Nanobody substitutions against archaeal prefoldin subunit beta

The surface covered by this nanobody lay on prefoldin subunit beta, part of an archaeal chaperone. It comprised two helical stretches, one near each end of the chain, where hydrophobic side chains mingled with glutamines and glutamates, together with neighbouring loops. All structures and binding outcomes here were predicted by computer, and none was measured.

Target: MVELNLTPHLQEKLEQAQKLQGELEVIVAQRYQLEVSLKEVEKSLEELEKVGDDAPIYKHVGSILVRAKSKDEVKKELEEKKEMLELRIKAVQRQQELLQKKYEEIQREFAAAYGGGAVSG

Starting nanobody: QVQLQESGGGLVQAGGSLRLTCALSERIFRRYNTGWFRQPPGKEREFVASLSASGLLSHYTDSVKGRFTISRDNAENTLYLQMNSLKTEDTAVYYCAASKRFIPAVPEFYDYWGQGTQVTVSS

Structure prediction before any mutation:
Amino acid sequence: MVELNLTPHLQEKLEQAQKLQGELEVIVAQRYQLEVSLKEVEKSLEELEKVGDDAPIYKHVGSILVRAKSKDEVKKELEEKKEMLELRIKAVQRQQELLQKKYEEIQREFAAAYGGGAVSG
Amino acid sequence: QVQLQESGGGLVQAGGSLRLTCALSERIFRRYNTGWFRQPPGKEREFVASLSASGLLSHYTDSVKGRFTISRDNAENTLYLQMNSLKTEDTAVYYCAASKRFIPAVPEFYDYWGQGTQVTVSS
């Protein structure tokens, strides 16, 4: 057991840091899921460019496949999904950055109190 | 019984690469946040990098950002430090360490320490 004599202020900050760790892990997991989805859409757009204008194209609607009306319809839907995913990723990145900044403020308080190693973000 | 054991240190030319390995007990690996510290000659131990118990959150000291990568292998209970573009100022004894707390840059919060592995970077 570490023999650290924490002030009430630093003990509260330690608890905040532990809570922030949990919140950051949720946000990072969300971001990874969105990034996987974005990669899938980008691959679909890449493969779609290889298909001729008259080729039959099928898309998933839930658990069934439905024939698309045209290549252009599918391209437009994928581009809209890509844009939505990009916006959501940016929003989650901003949330992550705010929580990281708060966490780094806590690290600086501990470094000042204990003279610890260099702090980095 | 050894709880943490580093390996992979050695002598390398500036600009080169090394990969450090830390073997951890399953109990520590599953439950603890992990990190790498180093002690340069004649200086105090300083923080290098850390990785949360989940493997999702990492921190790096500014001087190694972009050159070093911390990672873990859950199947082998192993923590790694990939060190690229090594500089002479990276010369140090490198330690792996584990902590219940997620305050990466404060060595006093680390409960378990390895014995250290020497990394020497020649010009």

Numbering runs sequentially along each chain and follows no antibody scheme. Each step was made on, and compared with, the best design so far, called the baseline.

Step 1. Asn33→Pro, in CDR1, was predicted to diminish binding. The asparagine had only grazed target Gln21, while proline kept no steady contact and the nanobody shifted on the target. Proline restricts the backbone and lacks an amide hydrogen, so it may have disturbed the loop. The baseline stayed unchanged.

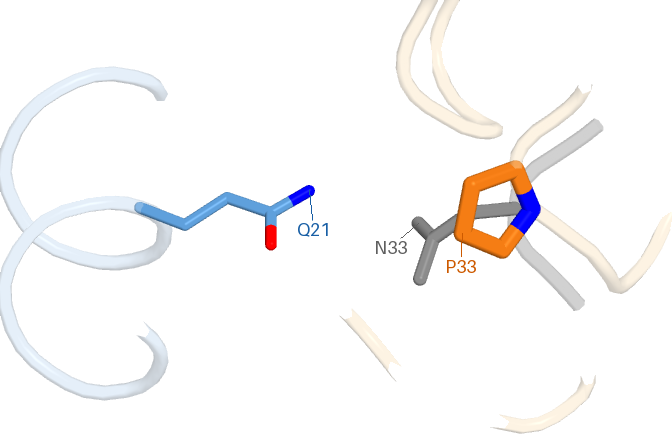
Asn33→Pro beside target Gln21, with the old side chain in gray, the new one in orange and the target in blue. Each close-up shows one of several predicted models, with close polar atoms joined by dashes; some don't hold up in repeat predictions, and the text doesn't count them.

Step 2. For Leu57→Ser in CDR2, the predicted effect was negative. Leucine had rested against target Gln21, Leu24 and Glu25, and with serine the model could not place the nanobody reliably. A small hydroxyl side chain probably could not replace leucine's hydrophobic cover of this helix. Leu57 was retained.

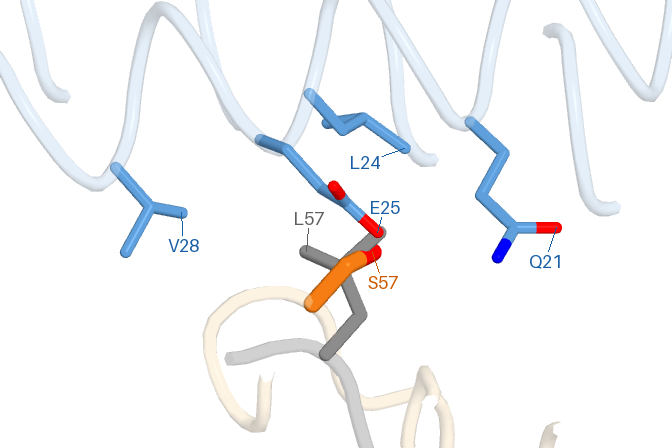
Leu57→Ser with target Gln21, Leu24, Glu25 and Val28.

Step 3. Leu56→Thr in CDR2, together with Ile103→Ala in CDR3, left predicted binding about the same. Leu56 had packed against target Glu25 and Val28, whereas threonine reached only Val28. Ala103 gave up isoleucine's contacts with target Leu14 and Phe110 but made a backbone hydrogen bond to target Gln107. Nanobody His59 also gained packing and a hydrogen bond with target Glu104, so the gains may have offset the losses. Neither substitution was kept.

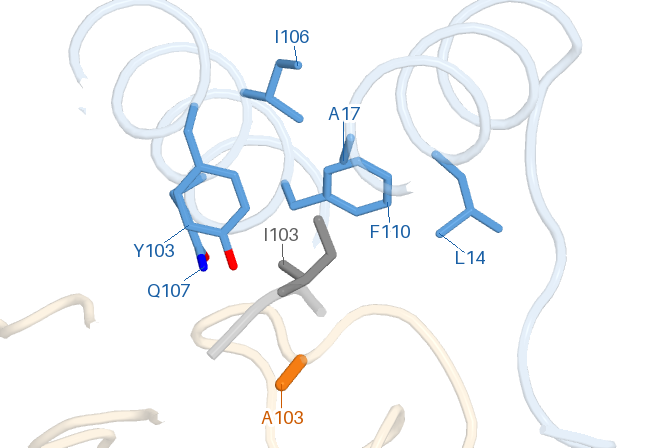
Ile103→Ala with target Leu14, Gln107 and Phe110.

Step 4. Ser54→Val in CDR2 made the nanobody less likely to bind, by the model. The serine had hydrogen-bonded to target Glu25, and the variant had no dependable binding position. Valine cannot donate a side-chain hydrogen bond to a carboxylate, which plausibly explained the decline. Ser54 stayed.

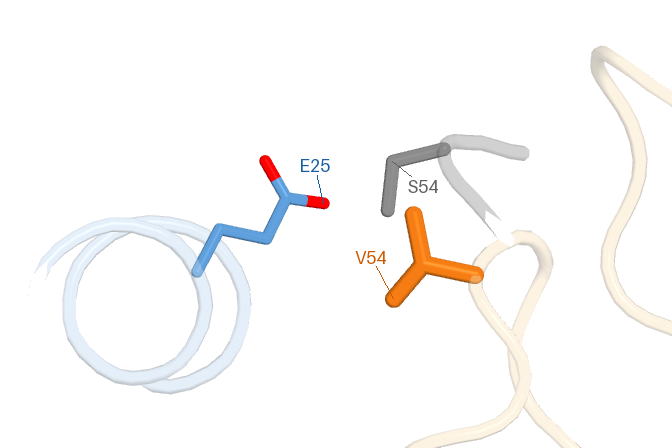
Ser54→Val beside target Glu25.

Step 5. The predicted effect of Val106→Ile in CDR3 was roughly neutral. Valine had touched target Phe110, and the longer isoleucine reached Tyr114 as well. The nanobody shifted, and its His59 packed against and hydrogen-bonded to target Glu104. These added contacts brought no clear advantage, and the baseline kept valine.

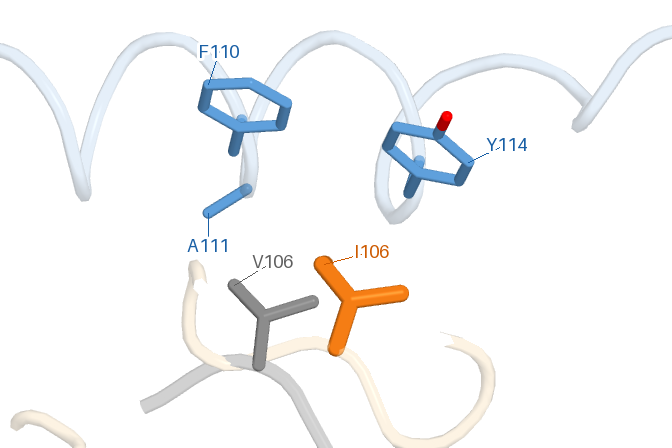
Val106→Ile with target Phe110, Ala111 and Tyr114.

Step 6. Leu57→Tyr in CDR2 and Asp111→Tyr in CDR3 were together predicted to diminish binding sharply. Leu57 had covered target Gln21, Leu24 and Glu25, while Asp111 had no lasting target contact. The variant could not be positioned with confidence. A bulky ring may have fitted poorly in leucine's place, although Asp111→Tyr could also have contributed. Both were discarded.

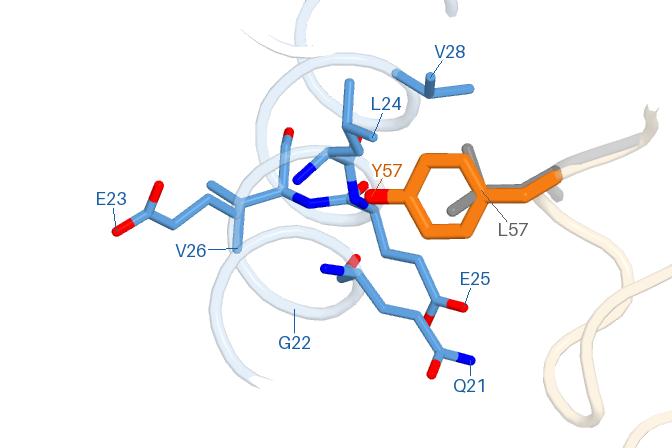
Leu57→Tyr, laid onto the earlier design's pose, with target Gln21, Leu24, Glu25 and Val28.

Step 7. Ile103→Met in CDR3 made little difference to predicted binding. Isoleucine had packed against target Leu14 and Phe110. The flexible methionine kept Phe110 and traded Leu14 for target Ile106 and Gln107, apparently an even exchange between two hydrophobic side chains. Ile103 remained in the baseline.

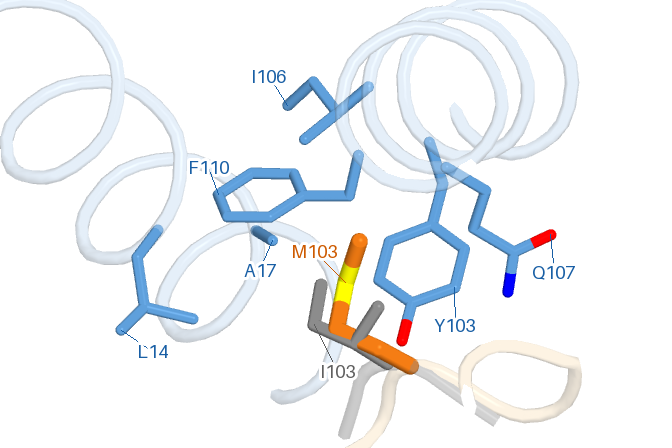
Ile103→Met with target Leu14, Ile106, Gln107 and Phe110.

Step 8. With Leu56→Val and Leu57→Arg in CDR2, the predicted effect was strongly negative. The two leucines had jointly covered target Gln21, Leu24, Glu25 and Val28, and no trustworthy arrangement emerged without them. Arginine might seem a natural partner for Glu25, but it would also bring charge close to Leu24, while valine shortened the neighbouring side chain. Their separate effects were unresolved, and neither was kept.

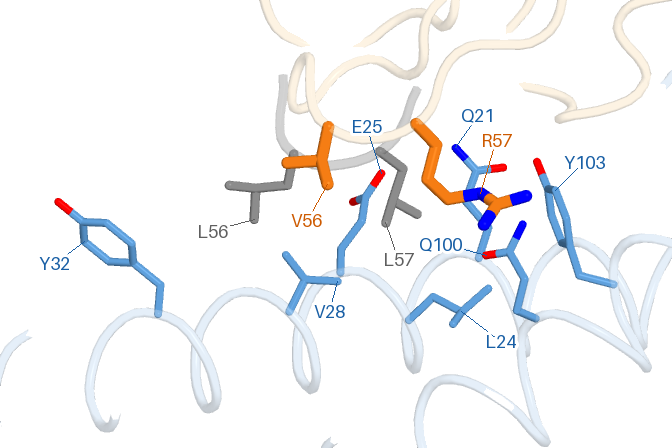
Leu56→Val and Leu57→Arg with target Gln21, Leu24, Glu25 and Val28.

Step 9. Leu56→Ala in CDR2, paired with Phe109→Leu in CDR3, was predicted to diminish binding. Leu56 had lain against target Glu25 and Val28, and Phe109 against target Leu4 and Phe110. The variant's placement was uncertain. Each substitution removed hydrophobic surface, so either or both could have been responsible. The baseline stood.

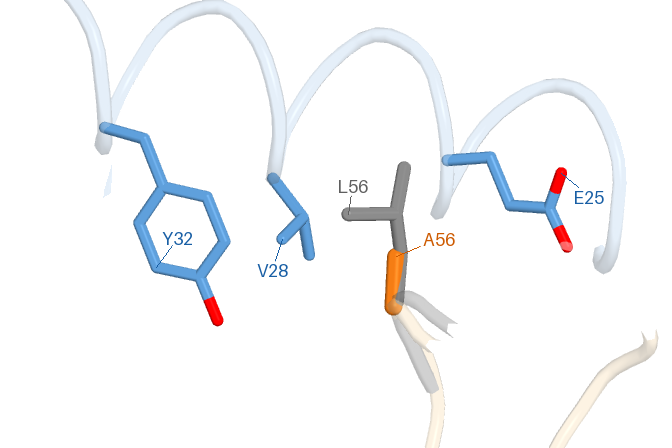
Leu56→Ala, laid onto the earlier design's pose, with target Glu25, Val28 and Tyr32.

Step 10. A nanobody carrying Asn33→Ser in CDR1 was less likely to bind, by the model. Asparagine's faint contact with target Gln21 gave way to no consistent contact. Since proline had also fared worse, the reach of the asparagine amide may have mattered, though so slight a contact explained little. Asn33 was retained.

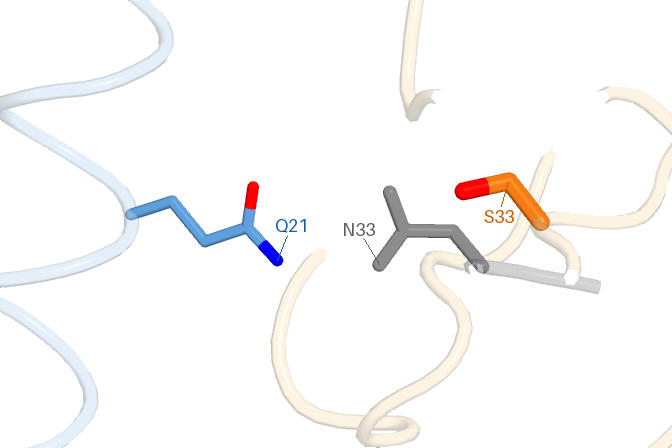
Asn33→Ser beside target Gln21.

Step 11. Pro104→Ile and Ala105→Gly, both in CDR3, were predicted to boost binding. Proline had packed against target Tyr103 and Gln107; isoleucine packed against Gln107 and hydrogen-bonded to it through the backbone. Ala105 had brushed target Gln107, Gly116 and Gly117, and glycine brushed only Gln107. Nearby, nanobody Phe102 traded packing on target Tyr103 for Gln18 and gained a backbone hydrogen bond to Gln107. Removing proline frees a backbone amide and glycine adds flexibility, so the loop may have settled more comfortably. The pair, whose contributions were not separated, entered the baseline.

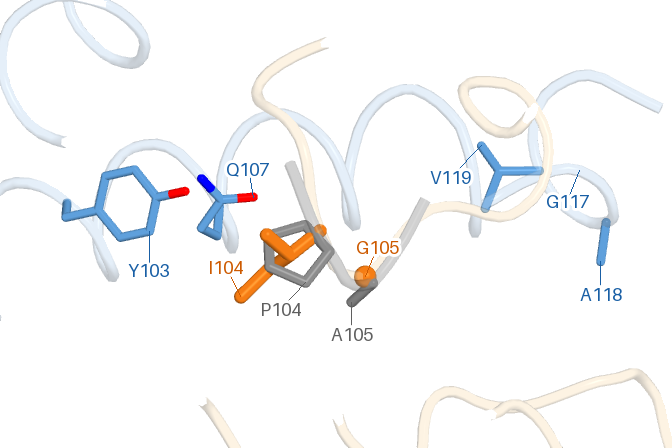
Pro104→Ile and Ala105→Gly with target Tyr103, Gln107, Gly117 and Val119.

Step 12. For Arg101→Tyr in CDR3, the predicted effect was positive. In the current baseline, arginine had scarcely reached target Leu4, whereas tyrosine packed against Leu4, Leu14 and Gln18. Nanobody Lys100 and Phe102 gained backbone hydrogen bonds to target Gln18, and Phe102 reached target Leu24. Some packing was lost, between Phe102 and Gln18 and between nanobody Ile104 and target Gln107. An aromatic ring probably suited the leucine patch better than a charged group did. Tyr101 was carried forward.

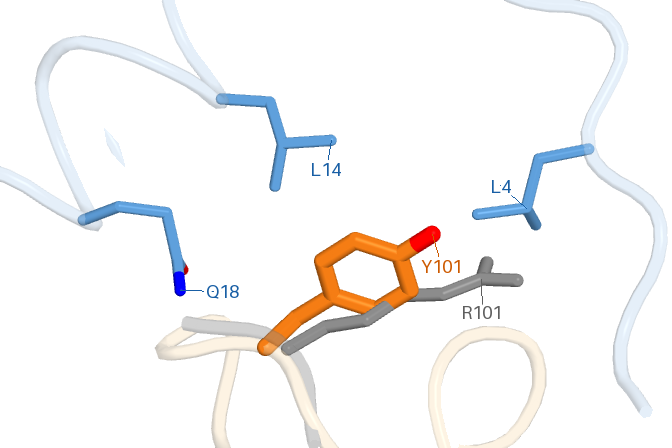
Arg101→Tyr with target Leu4, Leu14 and Gln18.

Step 13. Leu56→Tyr with Leu57→Thr, in CDR2, made binding far less likely, by the model. Tyr56 exchanged leucine's contact with target Glu25 for Val28, Ala29 and Tyr32. Thr57 hydrogen-bonded to Glu25 but lost leucine's packing on target Gln21, Leu24, Glu25 and Val28. In CDR3, Lys100 and Phe102 lost their backbone hydrogen bonds to target Gln18, and Phe102 left Leu24 while regaining packing on Gln18. The new contacts apparently could not compensate, and the pair was dropped.

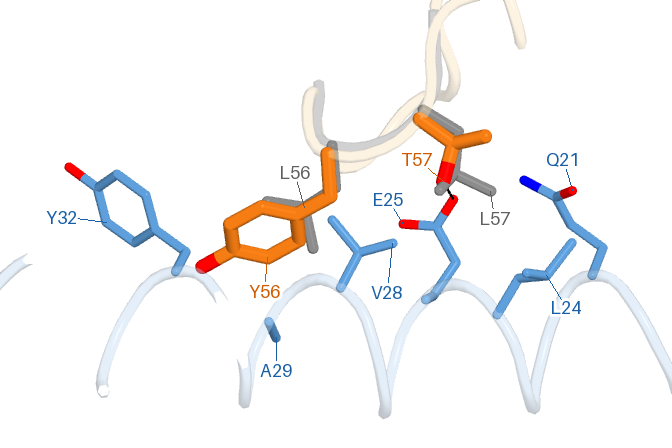
Leu56→Tyr and Leu57→Thr with target Gln21, Leu24, Glu25, Val28, Ala29 and Tyr32.

Step 14. Asn33→Asp in CDR1 and Ile104→Ser in CDR3 had a large negative predicted effect. By now Asn33 hydrogen-bonded to target Gln21, which aspartate hardly touched. Ser104 still had a hydrogen bond to target Gln107 but lacked isoleucine's packing on target Tyr103 and Val119. The nanobody also lost contacts from Ser52 to Glu25, Leu57 to Val28 and Lys100 to Gln18. Losing either the amide donor or the hydrophobic bulk could have loosened the fit. Neither substitution was adopted.

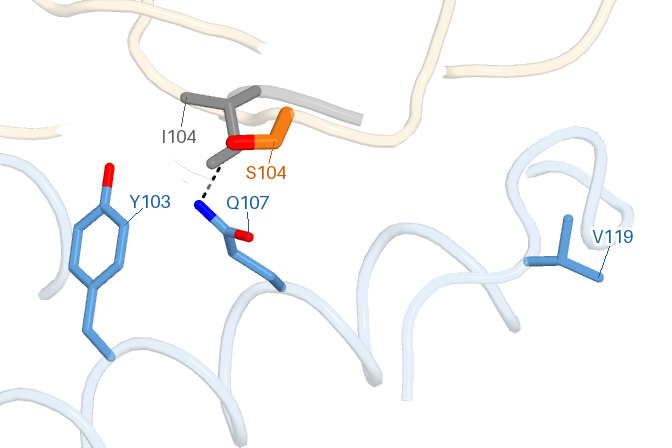
Ile104→Ser with target Tyr103, Gln107 and Val119.

Step 15. His59→Met in CDR2 was predicted to diminish binding. Histidine had packed against Ser120 and Gly121 in the target's tail, while methionine merely skimmed target Gln100. Nanobody Ile104 regained packing on target Gln107, but Phe102 lost target Ala17, and the backbone hydrogen bonds from Lys100 and Phe102 to target Gln18 disappeared. The polar ring may have supported the tail better than a flexible nonpolar chain. His59 stayed.

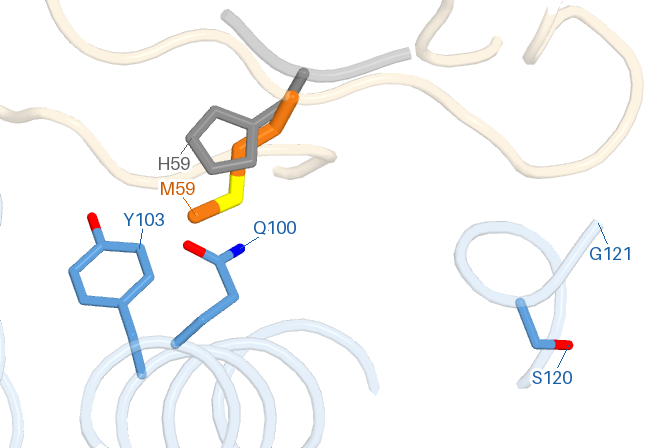
His59→Met with target Gln100, Tyr103, Ser120 and Gly121.

Step 16. Ser52→Val in CDR2, combined with Glu108→His in CDR3, made the nanobody more likely to bind, by the model. Valine exchanged serine's hydrogen bond to target Glu25 for packing on Gln21. Histidine kept glutamate's contact with target Tyr114 and added Val2, and nanobody Val106 gained target Ala111. Removing a negative charge beside nonpolar residues may have helped, and Ser54 remained available to bond with Glu25. Neither substitution was tested alone, and both joined the baseline.

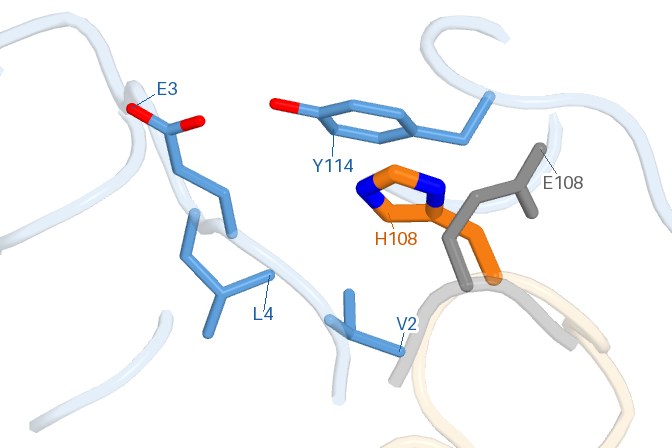
Glu108→His with target Val2, Glu3, Leu4 and Tyr114.

Step 17. For Leu56→Val in CDR2 with Gly105→Glu in CDR3, the predicted effect was negative. Valine packed against target Glu25, as leucine had. Gly105 had made a backbone-to-backbone hydrogen bond with target Gly117, but glutamate only grazed target Gln107. Nanobody Phe47, Leu57 and Lys65 lost their respective contacts with target Val119, Gln21 and, by hydrogen bond, Ser120. Glutamate may have displaced the target's tail, though valine's share was unknown. The baseline was kept.

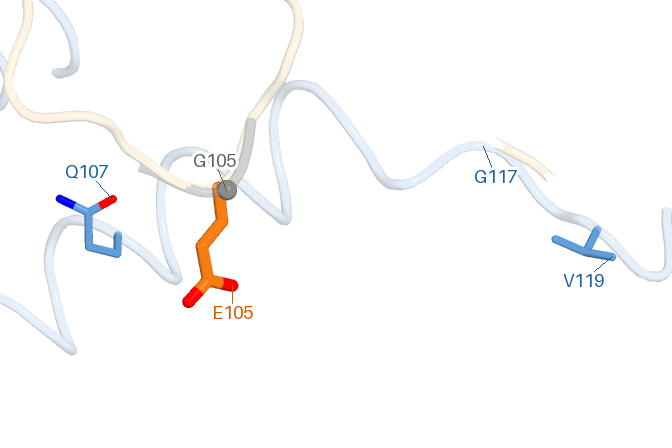
Gly105→Glu with target Gln107, Gly117 and Val119.

The best design was the baseline from step 16, carrying Ser52→Val, Arg101→Tyr, Pro104→Ile, Ala105→Gly and Glu108→His. It was predicted to bind far better than the starting nanobody, with a confidently modelled interface.

Final nanobody: QVQLQESGGGLVQAGGSLRLTCALSERIFRRYNTGWFRQPPGKEREFVASLVASGLLSHYTDSVKGRFTISRDNAENTLYLQMNSLKTEDTAVYYCAASKYFIIGVPHFYDYWGQGTQVTVSS

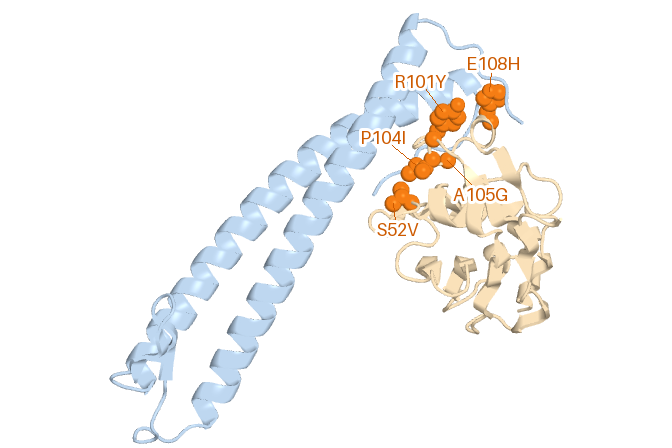
The whole final complex, with the target in pale blue, the nanobody in pale orange and the side chains that differ from the start as orange spheres.

On the target's first helix, the predictions favored nanobody Leu57 across Gln21, Leu24, Glu25 and Val28, with Leu56 beside it. They also favored polar partners: Asn33 for target Gln21 and a hydroxyl at position 54 for target Glu25. Position 52 could do without its hydroxyl, at least alongside His108.

In CDR3, they favored an aromatic Tyr101 against target Leu4, Leu14 and Gln18, and the pairing of hydrophobic Ile104 with Gly105 near target Tyr103, Gln107 and the tail. Phe102, never varied, bridged the helices, while Ile103, Val106 and Phe109 gathered around target Phe110. Methionine at 103 and isoleucine at 106 were tolerated. His108 met target Val2 and Tyr114, and His59 held the tail with framework residues Phe47, Asp62 and Lys65.

The predictions argued against replacing nanobody Asn33, Ser54, Leu57 or His59 with any of the residues tried. More tentatively, because these came in pairs, they disfavored serine at 104, glutamate at 105 and a smaller side chain at 109.